Scientist: An isoleucine on one of the target's strands meets both a strand and a helix of our 89-residue minibinder. The target is UPF0235 protein E3J90_06035, from Candidatus Lokiarchaeota archaeon.

Its sequence is: MVFFEDSSERTIFLKIRVKTNSKVQKISFNQLTDTWISINVKSKPVKNKANKELIKLLSKKLNIATNQIQIIAGPKNASKTIQIRFYQDISKSKILEKLAN

The starting binder is: SDDGDTFNYPAMRRLVRRSTRDVARRVASGRYSGAVAAEMTRRRDRMVSAFRRVQRLRRAGASSAALADAGERTLERLAELIEVLNANQ

A model of the two together, with the target as the first chain:
């Protein structure tokens, strides 16, 4: 599953696989078959640049502040786990809709 | 060498602690069948065991690869625990 939710804490955990050096930013997934969300970022694979771009992209897509987003595993790895904390309840379907668009 | 962490240790520690407290509260409540409470406890124990391995590897100065693997195992056990907690709100 591409993410799991801790409903009691208004928190989701995204499983992300990042590709750097892309021509365009792109988020791709099939929620029925995929275990990872594929995210293309433009940044070169240099230290924290890709991570900063990833966090800004998710912040923009989900309309949340960057301090709500933490990389909790894999900051140096293409495969990352991202924690996102919300101030209000948000439905799983709405999260998926925002990531897809 | 790499300047970054293999994972956010303070964040992971906070998650493990919070989840452990949640299991303790649920078991103490008496709201769940013996089988459900036992399953929550078992998944909590597996998560805690995985996190203790992270702590041992950190103290030992283990490689980034070993730390990343241990961190990933901890998140897998956390996800399994959250699954049973969500199913039994």
């Amino acid at each position: 599953m591409v993410f799991f939710e801790d409903s009691s804490e208004r928190t989701i955990f995204l499983k992300i696989r990042v590709k750097t050096n892309s021509k365009v930013q792109k988020i791709s997934f099939n929620q029925l078959t995929d275990t990872w969300i594929s995210i293309n970022v433009k940044s070169k694979p240099v230290k924290n640049k890709a991570n900063k771009e990833l966090i800004k992209l998710l912040s923009k897509k989900l309309n949340i502040a960057t301090n709500q987003i933490q990389i909790i595993a894999g900051p140096k790895n293409a495969s990352k786990t991202i924690q996102i904390r919300f101030y209000q309840d948000i439905s799983k379907s709405k999260i998926l809709e925002k990531l897809a668009n | 060498s790499d300047d970054g962490d293999t994972f956010n240790y303070p964040a992971m520690r906070r998650l493990v602690r919070r989840s452990t407290r949640d299991v303790a509260r649920r078991v103490a409540s008496g709201r769940y069948s013996g089988a459900v409470a036992a399953e929550m406890t078992r998944r909590r124990d597996r998560m805690v065991s995985a996190f203790r391995r992270v702590q041992r590897l950190r103290r030992a100065g283990a490689s980034s690869a070993a730390l990343a693997d241990a961190g990933e195992r901890t998140l897998e056990r956390l996800a399994e625990l959250i699954e049973v907690l969500n199913a039994n709100q």

Colleague: That is target Ile72. Binder Asn8 pairs backbones with it, and Leu75, in the binder's third helix, rests against it. All structures and binding effects here are computed rather than measured, and may be mistaken.

Scientist: Suppose I claim that a variant with Asn8 to Tyr and Leu15 to His binds about as well as the start. True or false?

Colleague: False; it is predicted to bind worse. Originally, Asn8 holds target Ile72, while Leu15, in the binder's first helix, lies against target Phe13. The variant has no reliable modelled placement. Polar histidine may suit that greasy patch poorly, but the mutations' effects cannot be separated here. The start remains the current lead.

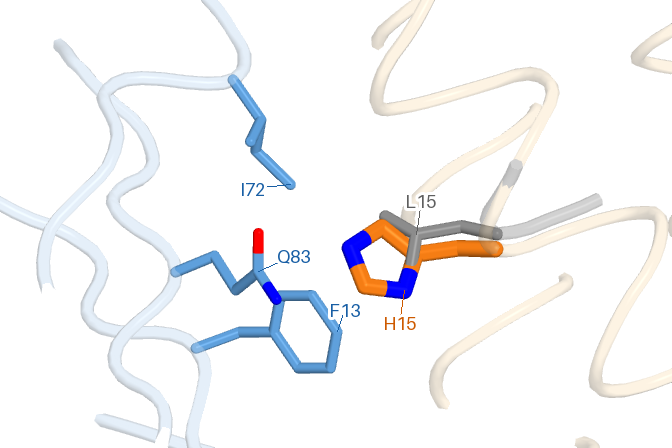
Binder Leu15 to His near target Phe13, Ile72 and Gln83, with the old side chain gray, the new one orange and target residues blue. Here and below, any dashes link polar atoms that lie close in one sampled model; the text follows the consensus of the predictions, so the two can differ.

Scientist: What does Leu75 to Met do to binding?

Colleague: Decline, in the prediction. Leucine nestles against target Ile72 and Thr81, whereas with methionine the binder's placement is uncertain. A flexible, unbranched chain may fill that spot less snugly. Leucine stays.

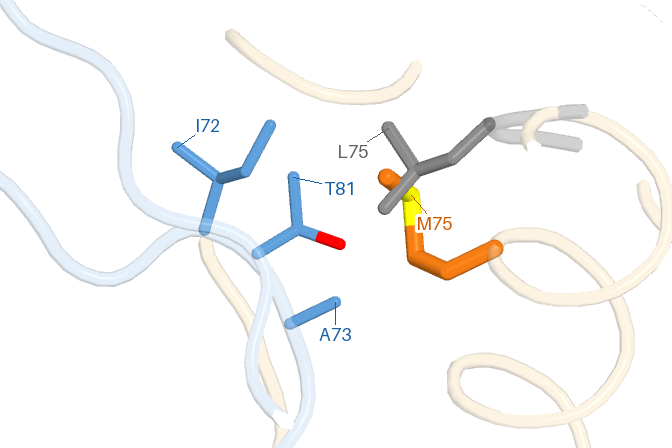
Binder Leu75 to Met, with target Ile72, Ala73 and Thr81.

Scientist: With Thr6 to Asp, does the binder become less sticky?

Colleague: No, it is predicted to be about equally sticky. Either residue, in the binder's first strand, hydrogen-bonds to target Gly74 backbone to backbone, which needs no particular side chain. The mutation is not kept.

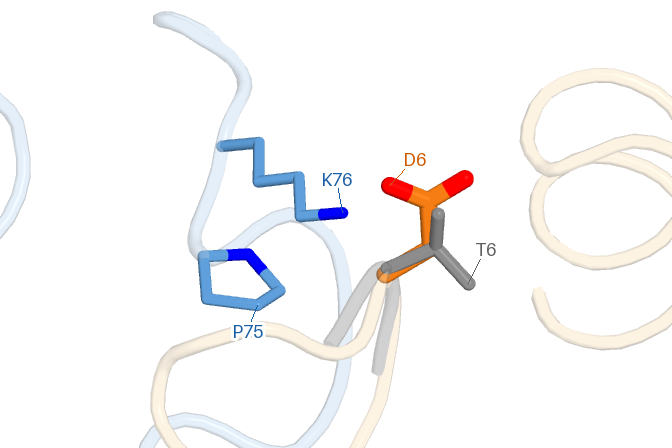
Binder Thr6 to Asp, with target Pro75 and Lys76.

Scientist: True or false: Asp22 to Arg together with Ile82 to Val would cost some binding.

Colleague: False; predicted binding improves, and this becomes the current lead. In the first helix, Asp22 only grazes target Ser8. Arginine hydrogen-bonds to it, forms a salt bridge with target Asp6 and lies against Glu9. In the third helix, valine keeps isoleucine's contact with target Asp6 but loses Phe4. Binder Asn86 also gains a bond to the target's Ser7 backbone. Positive charge beside an acidic patch plausibly helps, though the mutations come together.

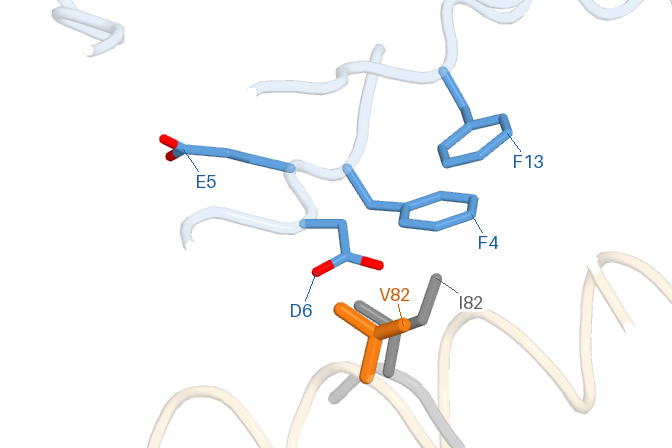
Binder Ile82 to Val, with target Phe4, Glu5, Asp6 and Phe13.

Scientist: Does Leu75 to Phe compromise recognition of the target?

Colleague: Yes, predicted recognition suffers badly. Leucine's fit against target Ile72 and Thr81 gives way to no dependable arrangement. The rigid ring may be too bulky there, and the current lead stands.

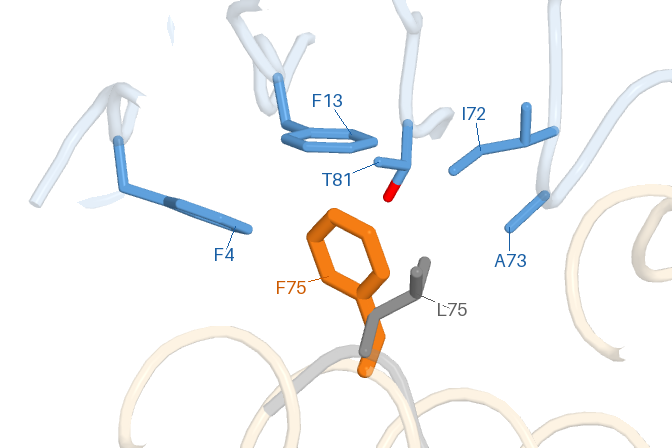
Binder Leu75 to Phe, with target Phe4, Phe13, Ile72, Ala73 and Thr81.

Scientist: Now put Thr6 to Asp on this lead. I claim the two bind about equally. True?

Colleague: True, as modelled. Here threonine only brushes target Gly74 and Pro75. Aspartate sits against Gly74, pairs with its backbone and bonds to the backbone of target Lys76. Those additions bring no clear advantage, so threonine stays.

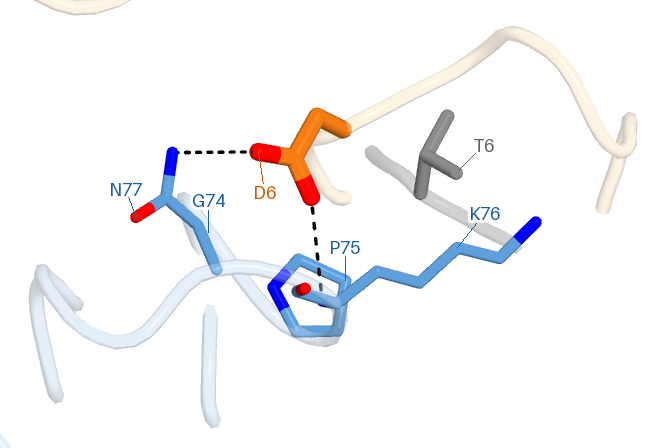
Binder Thr6 to Asp, with target Gly74, Pro75, Lys76 and Asn77.

Scientist: Give me a verdict on Asn8 to Tyr alone.

Colleague: Decline is the prediction, so it is dropped. Both strand residues lie against target Ile72, and the contacts do not explain the difference.

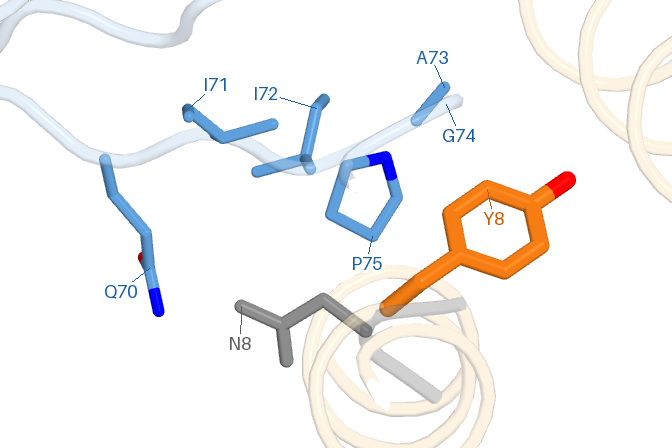
Binder Asn8 to Tyr, with the target stretch from Gln70 to Pro75.

Scientist: Can you tell me whether Thr6 to Gln makes the binder less sticky?

Colleague: It is expected to stay about as sticky. Glutamine replaces glancing contacts at target Gly74 and Pro75 with a backbone bond to Gly74 and a hydrogen bond to Asn77. Such bonds may only repay the cost of shedding water. The current lead is unchanged.

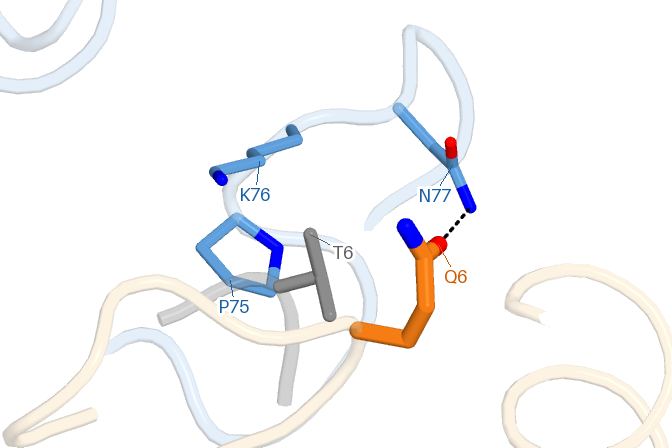
Binder Thr6 to Gln, with target Pro75, Lys76 and Asn77.

Scientist: True or false: Ser1 to Thr would sacrifice some binding.

Colleague: False; predicted binding is retained. At the binder's tip, serine has no lasting target contact, and threonine merely skims target Lys76. An extra methyl group probably matters little there, and it is not carried forward.

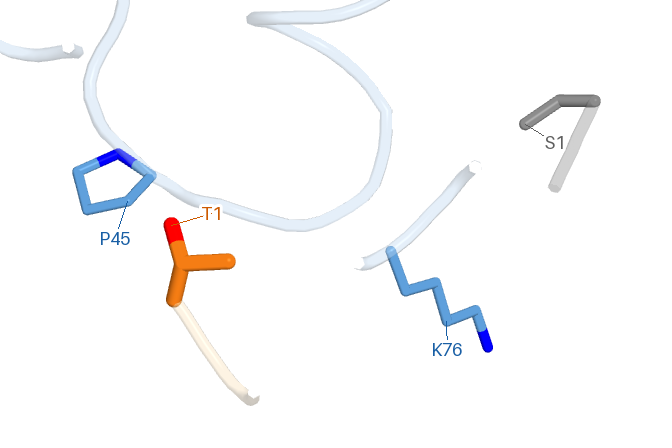
Binder Ser1 to Thr, with target Pro45 and Lys76 and the old binder overlaid on the new pose.

Scientist: Does Asp5 to Asn compromise recognition?

Colleague: No, computed recognition improves, making this the current lead. Aspartate, in the first strand, scarcely reaches target Pro75 and Lys76, while asparagine hydrogen-bonds to the Lys76 backbone. Binder Gly4 gains a backbone bond to target Lys80, and binder Thr6 settles against target Ile71 and Ala73. The neutral amide can donate hydrogen bonds as well as accept them, which may help seat the whole segment.

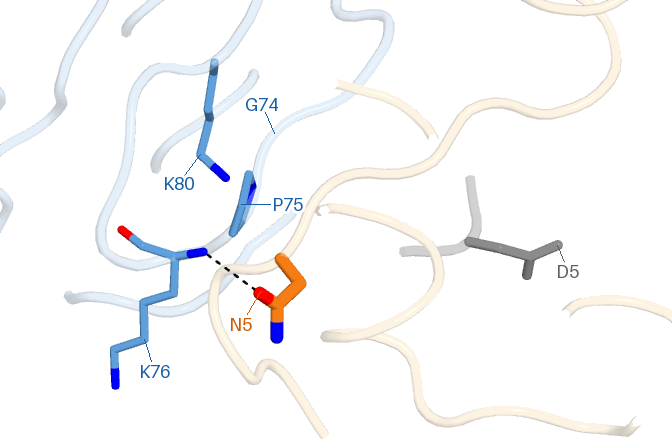
Binder Asp5 to Asn, with target Gly74, Pro75, Lys76 and Lys80 and the old binder overlaid on the new pose.

Scientist: With Asn5 in place, I claim that Thr6 to Asp leaves binding about equal. True or false?

Colleague: False; this time it is predicted to bind worse and is set aside. Threonine now rests on target Ile71 and Ala73 and bonds to Lys80. Aspartate gives those up, though it keeps the target Gly74 pairing and bonds to the Lys76 backbone. Binder Gly4 and Asn5 lose their bonds too. A tolerant position apparently becomes selective once its side chain is tucked in.

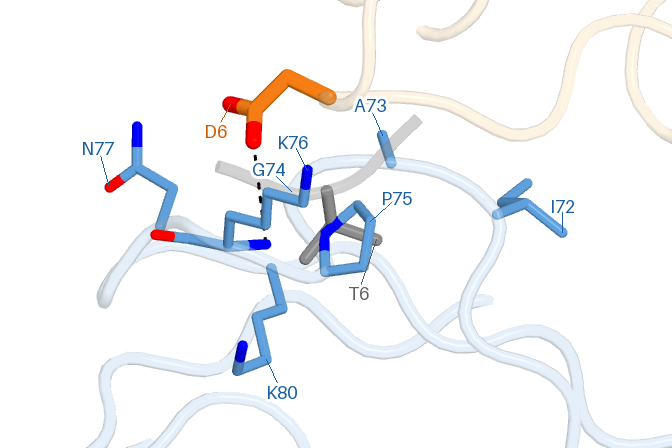
Binder Thr6 to Asp, with target Ile72 through Asn77 and Lys80.

Scientist: Sum up Arg22 to Ala.

Colleague: Decline, predicted to be large. Alanine cannot make arginine's salt bridge to target Asp6 or its bond to Ser8. Binder Arg18 switches from target Glu9 to Glu5, and the third helix loses some packing against target Phe4 and Phe13. New hydrogen bonds elsewhere evidently do not compensate. This single mutation supports arginine's own importance, and arginine stays.

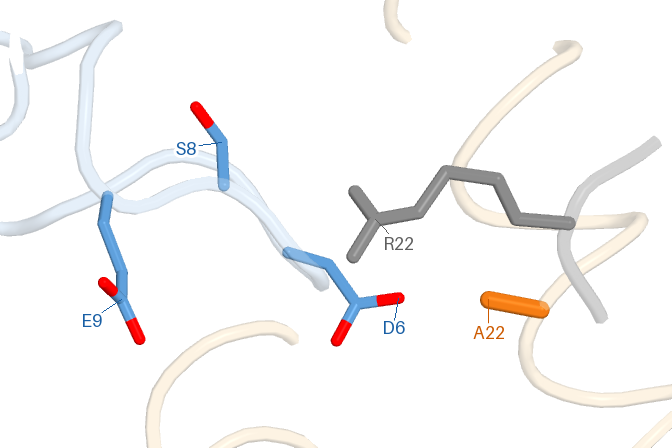
Binder Arg22 to Ala, with target Asp6, Ser8 and Glu9.

Scientist: Is the binder less sticky with Asn88 to His?

Colleague: Yes, far less in the prediction, so it is rejected. Neither residue in this terminal loop steadily touches the target. Binder Gly4 and Asn5 lose their bonds, and Thr6 leaves target Ile71, but local contacts do not explain why.

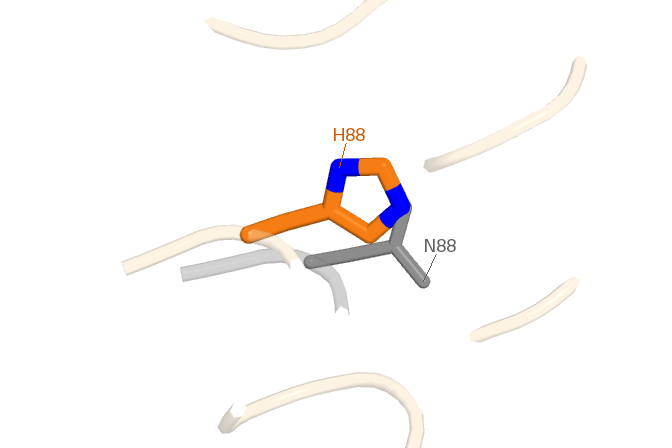
Binder Asn88 to His, with no target residue near enough to draw.

Scientist: True or false: Gly4 to Trp plus Leu75 to Tyr would cost binding.

Colleague: True, the predicted loss is large, and neither is kept. In the current lead, the loop glycine's backbone bonds to target Lys80, and leucine covers target Ile72 and Thr81. The variant cannot be placed with confidence. Crowding by tyrosine would echo the phenylalanine result, but tryptophan could also disturb the loop.

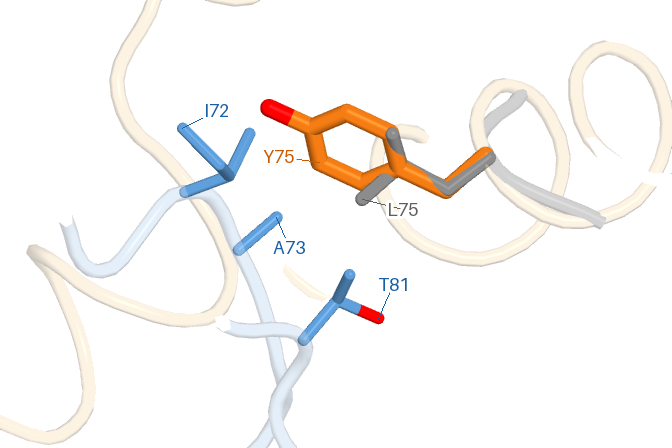
Binder Leu75 to Tyr, with target Ile72, Ala73 and Thr81 and the variant overlaid on the earlier design's pose.

Scientist: Do Asn5 to Arg and Asn8 to Asp together compromise recognition?

Colleague: Yes, severely, as modelled. Arginine loses the bond to the target's Lys76 backbone. Aspartate keeps the backbone pairing with target Ile72 and bonds to Gln70, but stops packing against Ile72. Binder Gly4 loses its bond and Thr6 its packing. The strand seems less well seated, through either mutation or both, and both asparagines stay.

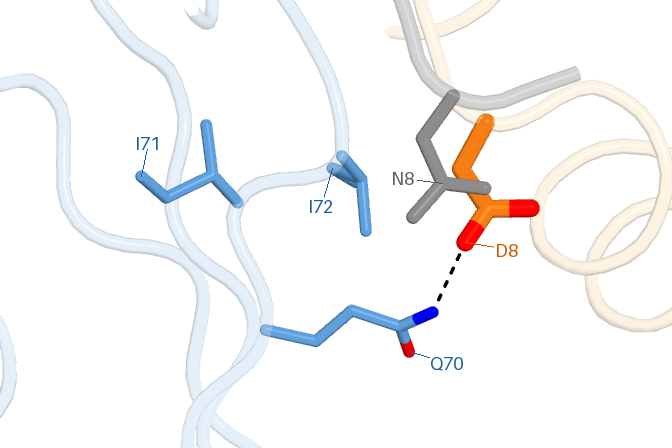
Binder Asn8 to Asp, with target Gln70, Ile71 and Ile72.

Scientist: My claim is that the Val82 to Leu variant and the current lead bind about equally. True or false?

Colleague: False; it is predicted to bind better and becomes the current lead. Valine by now contacts target Phe4 and Asp6, and leucine also reaches Phe13. Binder Asn86 gains bonds to target Ser7, although binder Leu78 leaves Phe13. The longer hydrophobic chain probably fills this aromatic patch better.

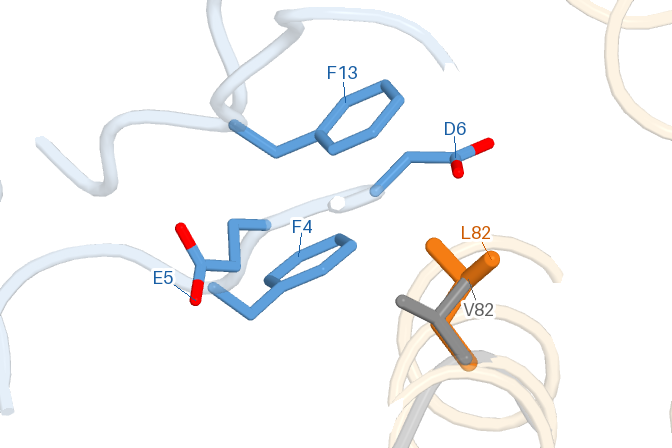
Binder Val82 to Leu, with target Phe4, Glu5, Asp6 and Phe13.

Scientist: A verdict on Arg22 to Lys combined with Gly71 to Ala?

Colleague: Decline, by prediction, so neither is adopted. Lysine keeps the links to target Asp6 and Ser8 and adds a salt bridge to Glu9. Alanine, in the third helix, loses glycine's faint touch on target Ala73. Some packing appears elsewhere, but binder Asp2, Gly4 and Asn5 lose hydrogen bonds. That may outweigh the added bridge, though neither mutation can be singled out.

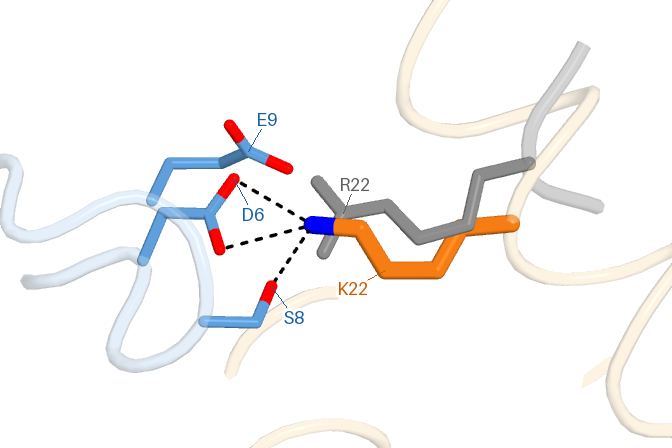
Binder Arg22 to Lys, with target Asp6, Ser8 and Glu9.

Scientist: With Glu72 to Ser and Leu82 to Asn, does the binder become less sticky?

Colleague: Yes, it is expected to be less sticky, and both are discarded. Glutamate, in the third helix, forms a salt bridge with target Lys15 and bonds to Thr81, while serine only skims the surface. Asparagine trades leucine's packing against target Phe4, Asp6 and Phe13 for a bond to the Glu5 backbone. Either loss could account for the result.

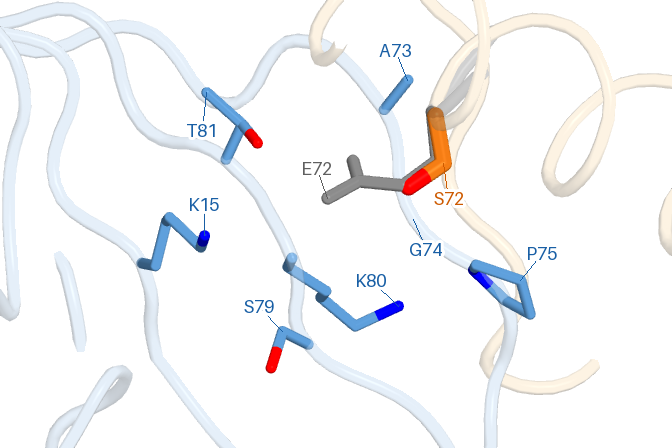
Binder Glu72 to Ser, with target residues including Lys15, Ala73, Pro75, Ser79 and Thr81.

Scientist: Which design ranks highest overall?

Colleague: The one carrying Asp5 to Asn, Asp22 to Arg and Ile82 to Leu. It is predicted to bind far better than the start, with a confidently modelled interface.

Its sequence is: SDDGNTFNYPAMRRLVRRSTRRVARRVASGRYSGAVAAEMTRRRDRMVSAFRRVQRLRRAGASSAALADAGERTLERLAELLEVLNANQ

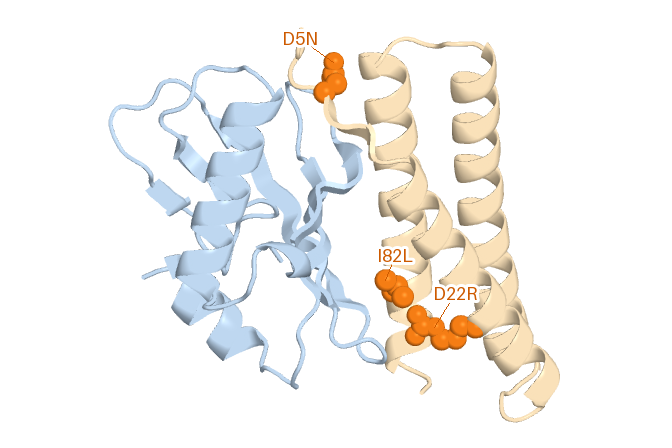
The whole final complex, with the target pale blue, the binder pale orange and side chains that differ from the start as orange spheres.

Scientist: So what does this target want from a binder?

Colleague: The predictions favor a strand that pairs with the target backbone at Ile72 and Gly74, carrying modest, neutral side chains: Asn5, Thr6 and Asn8. Beside it, they favor leucine at binder position 75, against target Ile72 and Thr81, and at binder position 82, against target Phe4 and Phe13. Complementary charges flank that packing, above all binder Arg22 at target Asp6. Binder Glu72 at target Lys15 and binder Leu15 at target Phe13 also fit, though neither is varied alone.

On the binder, the predictions argue against methionine or aromatic rings at 75, tyrosine at 8, alanine at 22, and aspartate at 6 once Asn5 is present. They also disfavor histidine at 88, so a position without target contacts is not necessarily free to change.